# Heavy- and light-chain replacements against a helix-turn-helix regulator from *Mediterraneibacter faecis*

## The site and its chemistry

The target was a helix-turn-helix transcriptional regulator, a kind of protein that typically binds DNA. The site is a mosaic: short helices and the loops between them present serines, a glycine, a glutamine and basic arginines close to small greasy patches of isoleucine and methionine. A binder therefore has to satisfy polar groups and bury nonpolar ones within a few residues of each other.

The binder was an antibody Fv, with one heavy and one light variable domain. Every structure and binding effect described here was computed; the results are plausible, but none has been measured.

Target sequence: MHPITCNEPFFNTLKKKHITQYQLINQYHVSAGQLSRMRSNTHISTHTIDMLCNILDCQIDEILCFYKSN

Starting design, heavy and light chains: VH: QVQLVQSGAEVKKPGSSVKVSCKASGGSFRKNAYSWVRQAPGQGLEWMGGIVTLVNYANYAQKFQGRVTITADESTSTAYMELSSLRSEDTAVYYCARSVYTLKGYYMDVWGKGTTVTVSS VL: QSVLTQPPSVSAAPGQKVTISCSGSSSNIGDLGVSWYQQLPGTAPKLLIYDNNKRPSGIPDRFSGSKSGTSATLGITGLQTGDEADYYCGTEDFSDDDYFVFGGGTKLTVL

Predicted complex (target, then binder):
């Protein structure tokens, strides 16, 4: 079983919506630091999640996933 | 050629609020981001927060969270910073600056001349 | 107690060169670009360097920037009396949340 990481939905949503990370930075001013947190699976704030959901016009489960260890 | 024109000096009593304006001219306000930076007398620069105008998204340094509100009005090409519950330590020059984003981060390339806020009892 | 540490002051004679250091961590300088700002007495800050080593239009090439690991350096050659100012480094920091931070500043005296 291969678990989905917390950040995989975000990158899949970018693909689905045809939005590049370059476009996020230049058009929407998502900062390089915010993207570093997403890429490294580091904690991100709910404030950042709100911003990304608004930019991508999506729901939180299209940004993050939660997997259960059993 | 972007220019940032800030509102005039303010004298405030402790416990009150101040709202400083920053009018952008010569550029596309909606496509820009803006930061607010303060400098107390004889002290260094202190980043307070910023706003991304297109998505109307503001973020704040933890020190100011809960006391600062940063907004933008696209119709007047003006960014605002409001600081509440003022104390004498808030006496400073308050700058607005345009923030430019690259793949490596962001930086402030155009600065306003500053707005002096004096908090005295 | 700035997150980014700069020496409080440096000095050199006209025509000489000087460097100003900015020491940070892996959550800022180590991963993200550094900018440098000049503040002449009584004026607003002015951008000198962005993205570690790039100069905006109008900044002479005697101003340079570099970084190694978690430290950045501003270099100034051919010092002029008009270079007497405060110099600040700045970068994003993402350790707890995402902020911008400035160093404590370095006063350059041209003797």

Residues are numbered sequentially along each chain, not by an antibody scheme. In each step, two replacements were made together in the working design. If the pair was predicted to bind better, it was carried forward; otherwise both were dropped.

## Step 1: heavy Leu54→Ile and heavy Tyr101→Ile

Predicted affinity decreased greatly, and the working design stayed as it was. Heavy Leu54, in CDR-H2, had packed against target Tyr28. Heavy Tyr101, in CDR-H3, had lain across target His29, Val30 and Ser31. Neither isoleucine could be placed reliably in the model, so their contacts are unknown. Isoleucine has no aromatic ring, which may have cost the packing at heavy 101, but the pair cannot be separated.

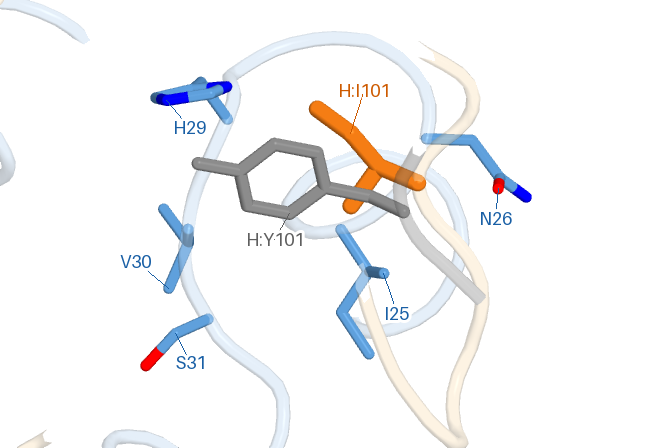
Heavy Tyr101→Ile near target His29, Val30 and Ser31, with the old side chain in gray, the new one in orange and the target's residues in blue. Only one of the repeated predictions is pictured each time, with dashes for its possible hydrogen bonds; some don't hold up in repeat predictions, and the text doesn't count them.

## Step 2: heavy Val52→Met and heavy Tyr57→Asn

This pair was predicted to bind far worse and was dropped. Both positions are in CDR-H2. Heavy Val52 had packed on target His29, and heavy Tyr57 on target His47 and Met51. The model offered no trustworthy position for either new side chain. Asparagine is smaller than tyrosine and has no ring, so it probably covered the His47 and Met51 surface less well; the methionine's share is unknown.

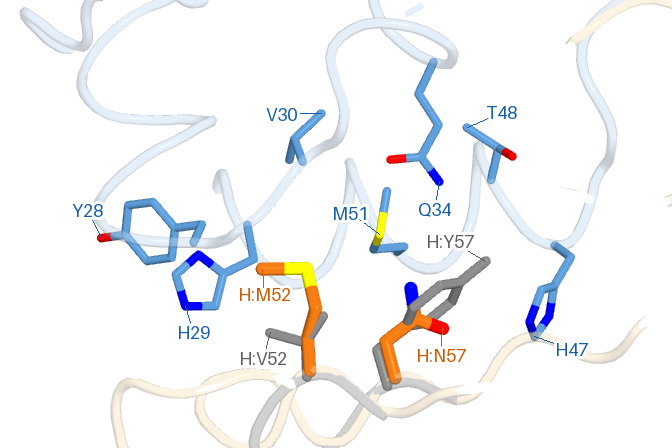
Heavy Tyr57→Asn and heavy Val52→Met, laid onto the earlier design's pose, near target His29, His47 and Met51.

## Step 3: light Glu92→Gln and light Phe94→Tyr

The predicted effect was negative, though not among the largest, and neither replacement was kept. In CDR-L3, the side chain of light Glu92 had hydrogen-bonded to target Ser31 and to the backbone of target Gly33. Light Phe94 had packed on target Ser36 and Arg37, while its own backbone hydrogen-bonded to Arg37. The new contacts could not be modelled with confidence. Glutamine can still hydrogen-bond but carries no negative charge, and that loss may have mattered.

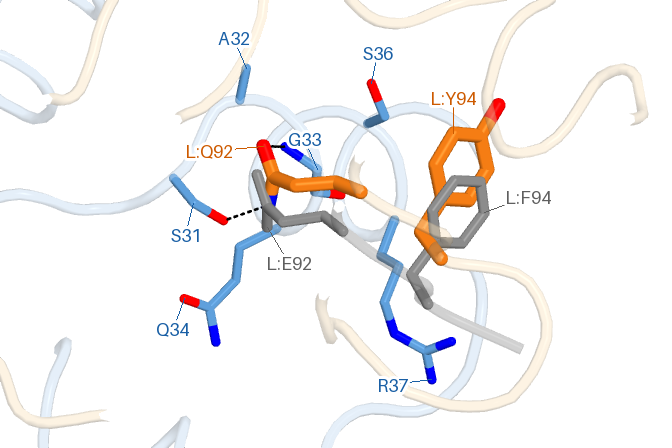
Light Phe94→Tyr and light Glu92→Gln near target Ser31, Gly33, Ser36 and Arg37.

## Step 4: heavy Tyr57→Lys and heavy Leu103→Glu

The variant was predicted to bind far worse, so the working design did not change. Heavy Tyr57 had packed on target His47 and Met51; heavy Leu103, in CDR-H3, had packed on target Tyr22. The modelled placement of lysine and glutamate was too uncertain to read. Lysine lacks an aromatic ring to lay over Met51, a likely handicap, but the glutamate may have contributed too.

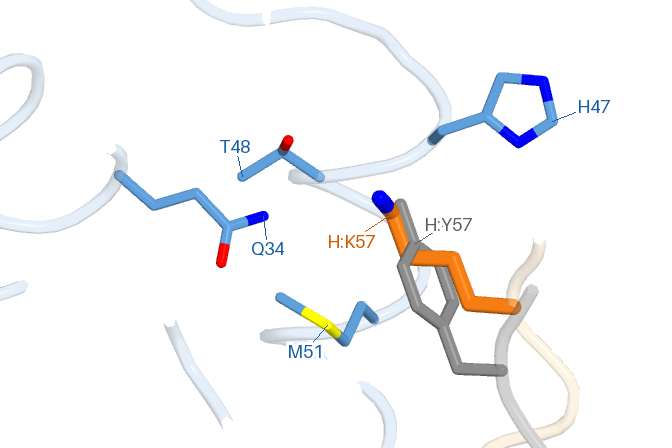
Heavy Tyr57→Lys near target Gln34, His47, Thr48 and Met51.

## Step 5: light Asp31→Glu and light Asp96→Glu

Predicted affinity increased, and both replacements entered the working design. Light Asp31, in CDR-L1, had hydrogen-bonded to target Ser36. Glu31 kept that bond and added a salt bridge to target Arg39. Light residue 96, in CDR-L3, sat only at the edge of target Arg37 before and after. Glutamate is longer than aspartate with the same charge, which plausibly let it reach Arg39. There were losses as well: heavy Leu54 no longer packed on Tyr28, and light Asp98 gave up its hydrogen bond to Ser31.

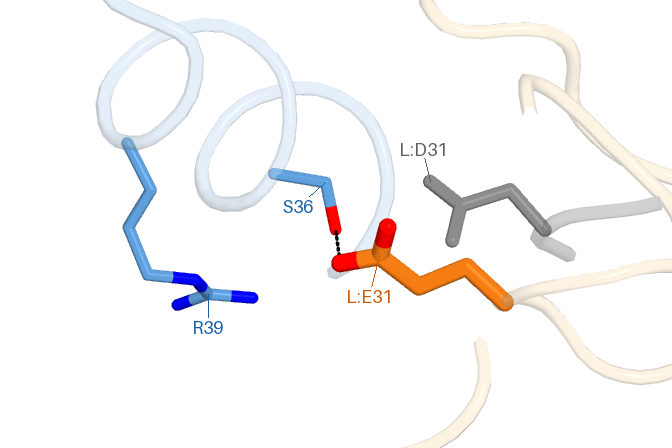
Light Asp31→Glu near target Ser36 and Arg39.

## Step 6: heavy Tyr57→Leu and light Phe94→Trp

This pair had a negative predicted effect and was not adopted. In the working design, heavy Tyr57 now hydrogen-bonded to target Gln34 and Thr48 as well as packing on His47 and Met51. Leu57 packed only on Asp50 and Met51. Light Trp94 kept every contact of Phe94: packing on Gly33, Ser36 and Arg37, and the backbone hydrogen bond to Arg37. Heavy Tyr101 also gained packing on Val30. Leucine cannot hydrogen-bond through its side chain, so the loss at heavy 57 is the likelier cause, though not a proven one.

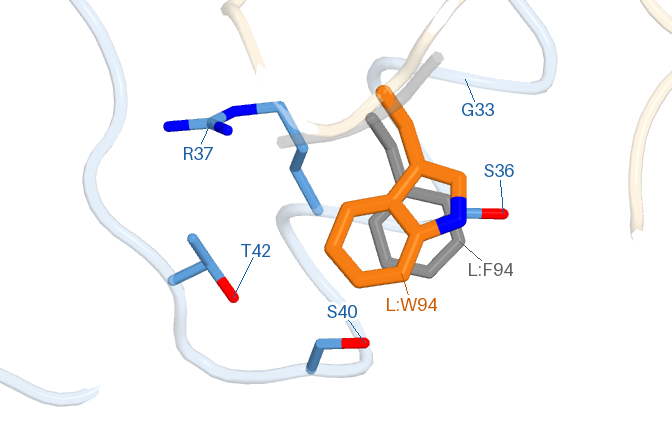
Light Phe94→Trp near target Gly33, Ser36 and Arg37.

## Step 7: heavy Tyr57→Glu and heavy Leu103→Ser

Again the variant was predicted to bind worse, and the working design was retained. Glu57 still packed on target Met51 and formed a hydrogen bond to Asn54, but the tyrosine's contacts with Gln34, His47 and Thr48 were gone. At heavy 103, serine lost the packing on Tyr22 and came only marginally near Ile25 and Ala32. Heavy Ala33 gained packing on His29, and heavy Tyr101 on Val30, without making up the difference. A charged chain is probably a poor substitute for an aromatic one over Met51.

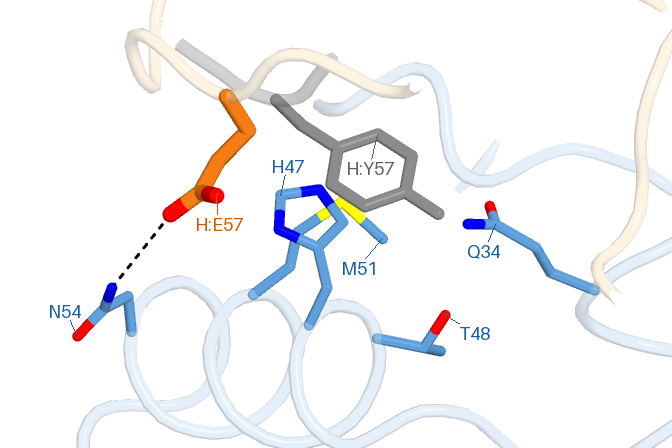
Heavy Tyr57→Glu near target Gln34, His47, Thr48, Met51 and Asn54.

## Step 8: heavy Gly105→Ser and light Glu92→Asp

Predicted affinity fell steeply, and both replacements were discarded. Heavy Gly105, in CDR-H3, had only grazed target Ala32. Light Glu92 had held Ser31 and the backbone of Gly33 through its side chain. Neither new residue was placed dependably. Aspartate keeps the charge but is shorter, so it may not have reached both partners; added bulk at heavy 105 could equally have done harm.

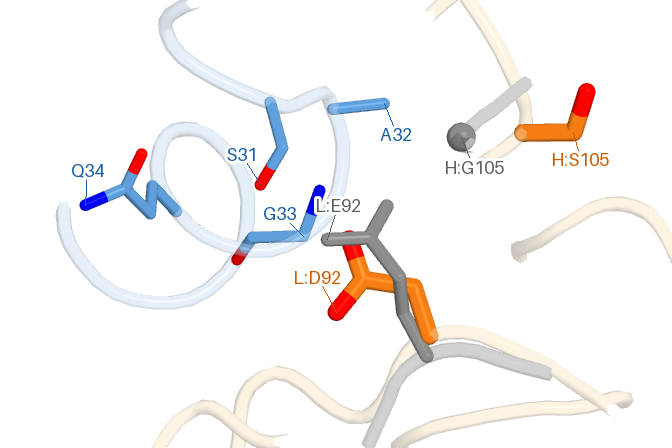
Light Glu92→Asp and heavy Gly105→Ser, laid onto the earlier design's pose, near target Ser31, Ala32 and Gly33.

## Step 9: heavy Ser99→Thr and light Phe94→Ser

The predicted effect was positive, and the pair joined the working design. Heavy 99, in CDR-H3, had no lasting contact with the target either way. Light Ser94 gave up the phenylalanine's packing on target Gly33, Ser36 and Arg37 but kept the backbone hydrogen bond to Arg37. Elsewhere, heavy Ala33 packed on His29, heavy Leu54 on Tyr28 and light Glu92 on Gly33, while light Glu31 lost its salt bridge to Arg39. The smaller serine may have let neighbouring residues settle closer, but the contribution of threonine is unresolved.

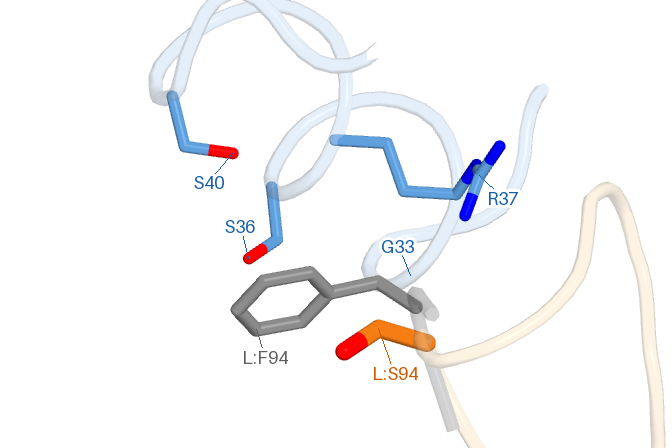
Light Phe94→Ser near target Gly33, Ser36 and Arg37.

## Step 10: heavy Tyr101→Leu and light Glu31→Leu

This variant was predicted to bind far worse and was set aside. Heavy Tyr101 had packed on target His29 and Ser31, and light Glu31 had hydrogen-bonded to Ser36. The model could not settle where either leucine went. A leucine side chain cannot replace a hydrogen bond to Ser36, which offers one likely reason; the lost ring at heavy 101 may be another part of the same result.

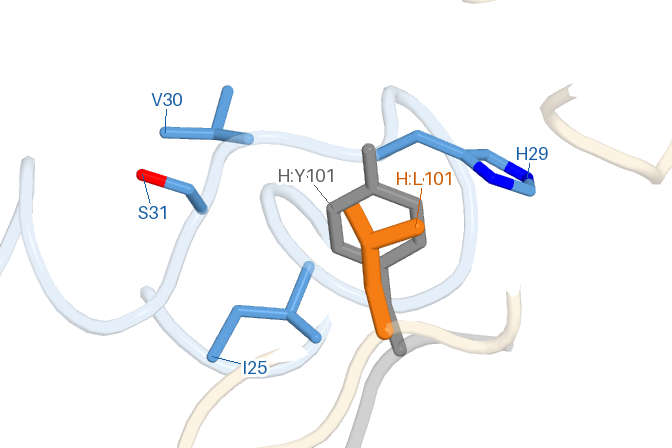
Heavy Tyr101→Leu near target His29, Val30 and Ser31.

## Step 11: heavy Lys31→His and light Asp97→Leu

Predicted affinity decreased, and the working design stood. Heavy His31, in CDR-H1, preserved the backbone hydrogen bond to target His29. Light Asp97, in CDR-L3, had hydrogen-bonded to target Ser45 and Thr48 and packed on Thr48; Leu97 had no lasting contact. Light Glu92 also lost its packing on Gly33, while heavy Leu103 gained some on Ile25. Swapping a polar acid for a greasy side chain beside a serine and a threonine probably explains much of the drop.

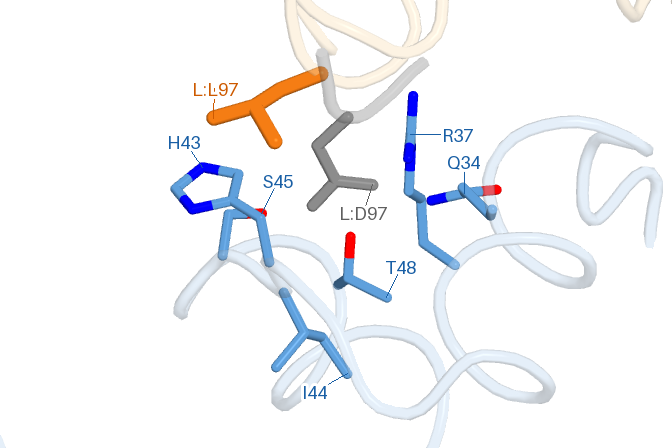
Light Asp97→Leu near target Ser45 and Thr48.

## Step 12: heavy Tyr101→Trp and light Glu96→Asp

The pair was predicted to bind much worse, and neither part was retained. Heavy Tyr101 had packed on target His29 and Ser31; light Glu96 had only skirted Arg37. No reliable contacts could be assigned to the new residues. Tryptophan is aromatic but bulkier than tyrosine, so it may not have fitted the same space.

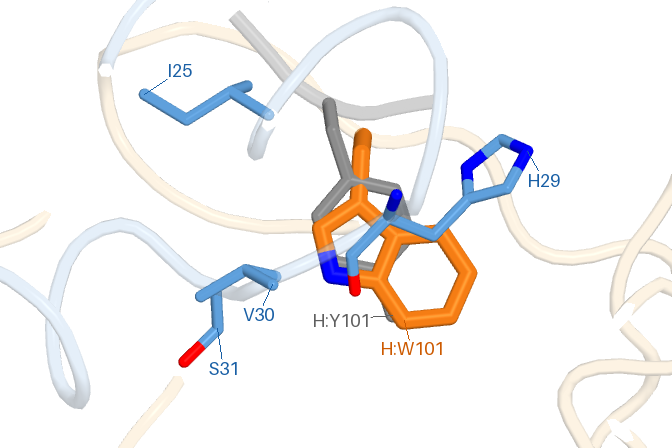
Heavy Tyr101→Trp near target His29, Val30 and Ser31.

## Step 13: heavy Val52→Leu and light Ser95→Thr

The predicted effect was negative, and the replacements were abandoned. Yet the direct contacts survived: heavy Leu52 still packed on target His29, and light Thr95 kept its backbone hydrogen bond to Arg37. Light Ser94 gained packing on Arg37, while light Glu92 lost its packing on Gly33. These small shifts do not clearly explain the result.

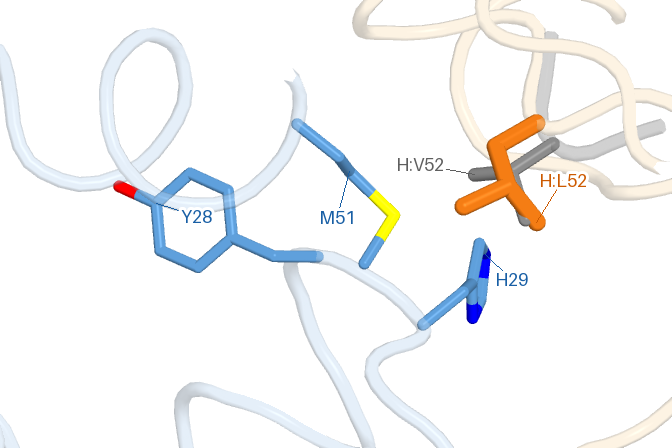
Heavy Val52→Leu near target Tyr28, His29 and Met51.

## Step 14: heavy Tyr101→Ile and heavy Thr102→Trp

A large predicted loss of affinity followed, and the working design was left alone. Heavy Tyr101 had packed on target His29 and Ser31, whereas its neighbour Thr102 had made only slight contact with Ile25 and Ala32. The model left both new side chains uncertain. This pair moved the aromatic ring one position along the loop, where it probably could not do the tyrosine's job.

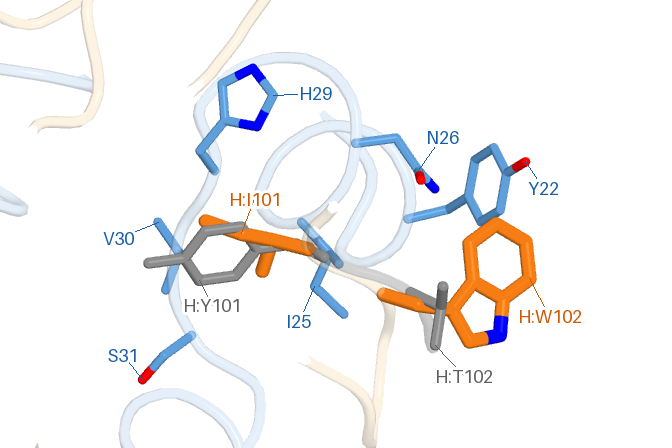
Heavy Tyr101→Ile and heavy Thr102→Trp near target Tyr22, Ile25, His29 and Ser31.

## Step 15: light Glu31→Arg and light Leu32→Gln

The variant was predicted to bind far worse and went no further. In CDR-L1, light Glu31 had hydrogen-bonded to target Ser36, and light Leu32 had packed on Ala32 and Gly33. Neither replacement had a dependable modelled position. Arginine reverses the charge in a neighbourhood that already holds target Arg37 and Arg39, so repulsion is a plausible cause, with the polar glutamine a possible second.

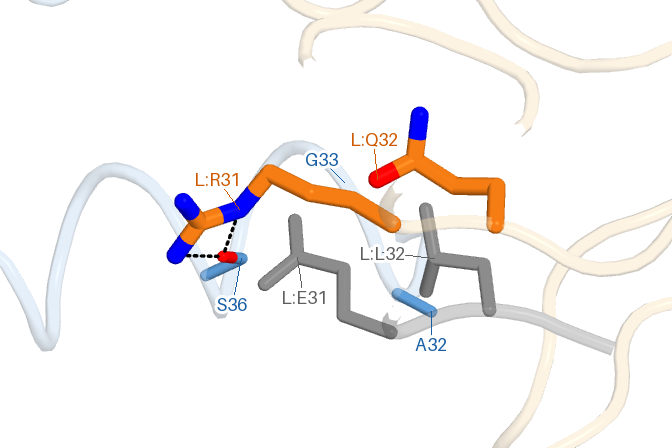
Light Leu32→Gln and light Glu31→Arg near target Ala32, Gly33 and Ser36.

## Step 16: heavy Thr53→Pro and heavy Leu103→Asp

Predicted affinity increased, and both replacements were carried forward. Heavy 53, in CDR-H2, had no lasting target contact before or after. Heavy Asp103 lost the leucine's packing on target Tyr22 and only brushed Ile25 and Ala32. The gains were in CDR-H2: heavy Val55 packed on Tyr28 and made a backbone hydrogen bond to Asn54, and heavy Asn59 packed on His47. Light Glu92 lost its packing on Gly33. Proline stiffens a loop, which might have favoured the CDR-H2 contacts, but the contributions of the two replacements cannot be separated.

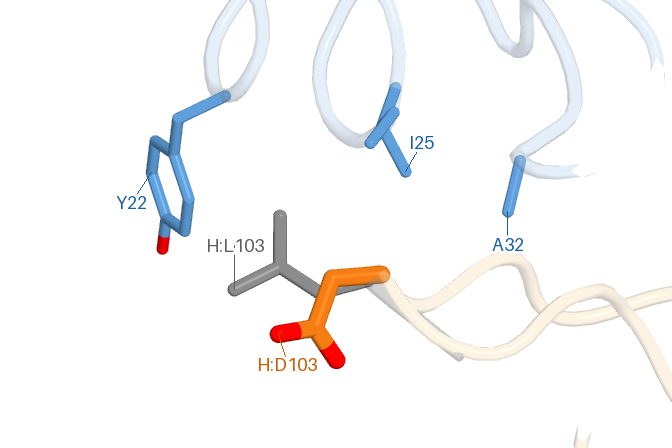
Heavy Leu103→Asp near target Tyr22, Ile25 and Ala32.

## Step 17: heavy Tyr101→Phe and light Leu32→Asp

This pair was predicted to bind far worse, so it was rejected. Heavy Phe101 packed on target His29, Val30 and Ser31, at least as broadly as tyrosine. Light Asp32, by contrast, lost the packing on Ala32 and only touched the edge of Gly33. Light Asp98 gained a salt bridge to Arg37, but hydrogen bonds disappeared from heavy Val55 to Asn54, heavy Tyr57 to Gln34, and light Glu92 to the backbone of Gly33. A charged aspartate probably suits the nonpolar Ala32 surface badly; the missing tyrosine hydroxyl could also have counted.

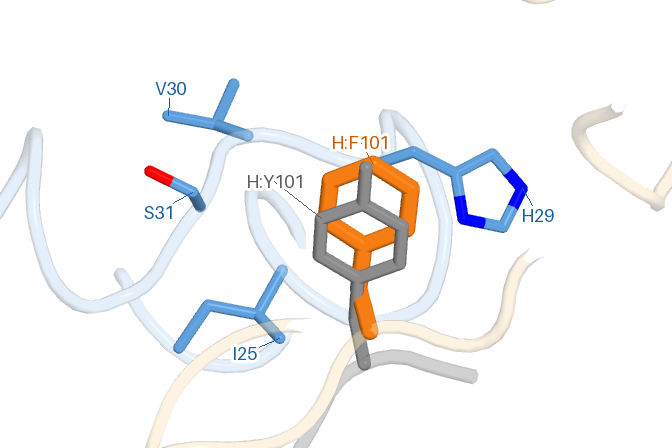
Heavy Tyr101→Phe near target His29, Val30 and Ser31.

## Step 18: heavy Val52→Tyr and heavy Ala58→Ser

The variant was predicted to bind worse, and the working design remained in place. Heavy Tyr52 made more contacts than valine, packing on target Gln27, Tyr28 and His29 and hydrogen-bonding to the backbone of Gln27. Heavy Ser58 kept its backbone hydrogen bond to His47. However, heavy Leu54 and Val55 both lost their packing on Tyr28, and Val55 lost its backbone bond to Asn54. The much larger tyrosine may have pushed these neighbours aside.

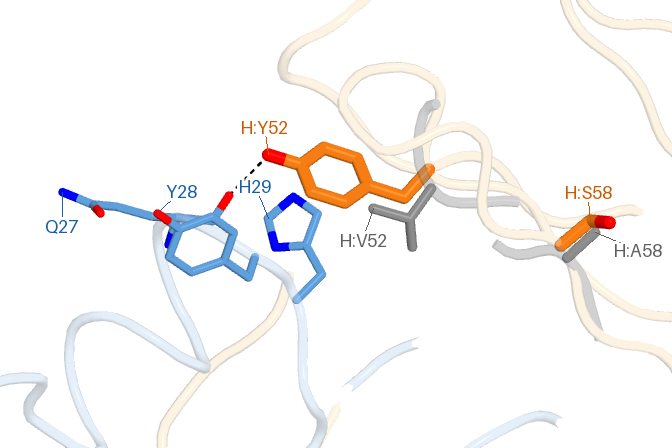
Heavy Val52→Tyr and heavy Ala58→Ser near target Gln27, Tyr28 and His29.

## The overall best design

The working design from step 16 remained the overall best, and it was predicted to bind far better than the starting design. It combines heavy Thr53→Pro, Ser99→Thr and Leu103→Asp with light Asp31→Glu, Phe94→Ser and Asp96→Glu. Confidence in its modelled interface is only moderate.

Final design, heavy and light chains: VH: QVQLVQSGAEVKKPGSSVKVSCKASGGSFRKNAYSWVRQAPGQGLEWMGGIVPLVNYANYAQKFQGRVTITADESTSTAYMELSSLRSEDTAVYYCARTVYTDKGYYMDVWGKGTTVTVSS VL: QSVLTQPPSVSAAPGQKVTISCSGSSSNIGELGVSWYQQLPGTAPKLLIYDNNKRPSGIPDRFSGSKSGTSATLGITGLQTGDEADYYCGTEDSSEDDYFVFGGGTKLTVL

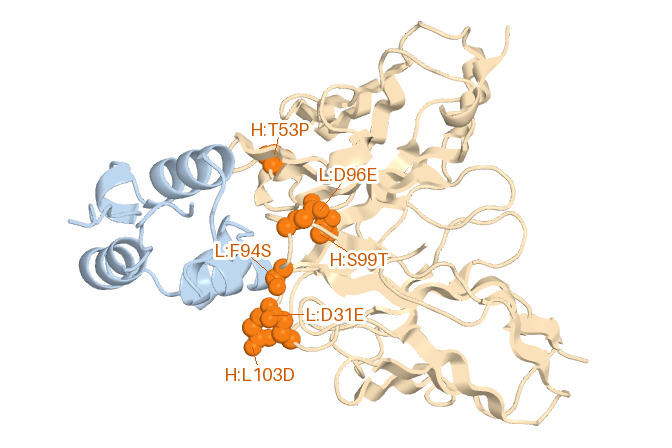
The whole final complex, with the target in pale blue, the binder in pale orange and the side chains that differ from the start as orange spheres.

## What this target wants from a binder

The predictions favor an aromatic side chain at two heavy-chain positions. Tyr101 covers target His29 and Ser31, and every step that replaced it was predicted to be far worse, although a second replacement was always present. Tyr57 combines packing on His47 and Met51 with a hydrogen bond to Gln34; asparagine, lysine, leucine and glutamate all appeared in worse variants. Beside them, a compact Val52 is favored over methionine, leucine or tyrosine.

On the light chain, the favored pattern is acidic and polar around a small nonpolar contact. Glu31 serves Ser36, Glu92 serves Ser31 and Gly33, and Asp97 serves Ser45 and Thr48. Leu32 should stay nonpolar against Ala32 and Gly33. At light 94, small serine appeared in a better variant, while tyrosine and tryptophan appeared in worse ones.

The predictions advise against a greasy or positive residue at light 31, a shortened or uncharged one at light 92, and a polar one at light 32. Heavy 103 is less clear: aspartate came with a gain, but glutamate and serine were tried only alongside changes at Tyr57. Since every step paired two replacements, these preferences are best treated as hypotheses to test one residue at a time.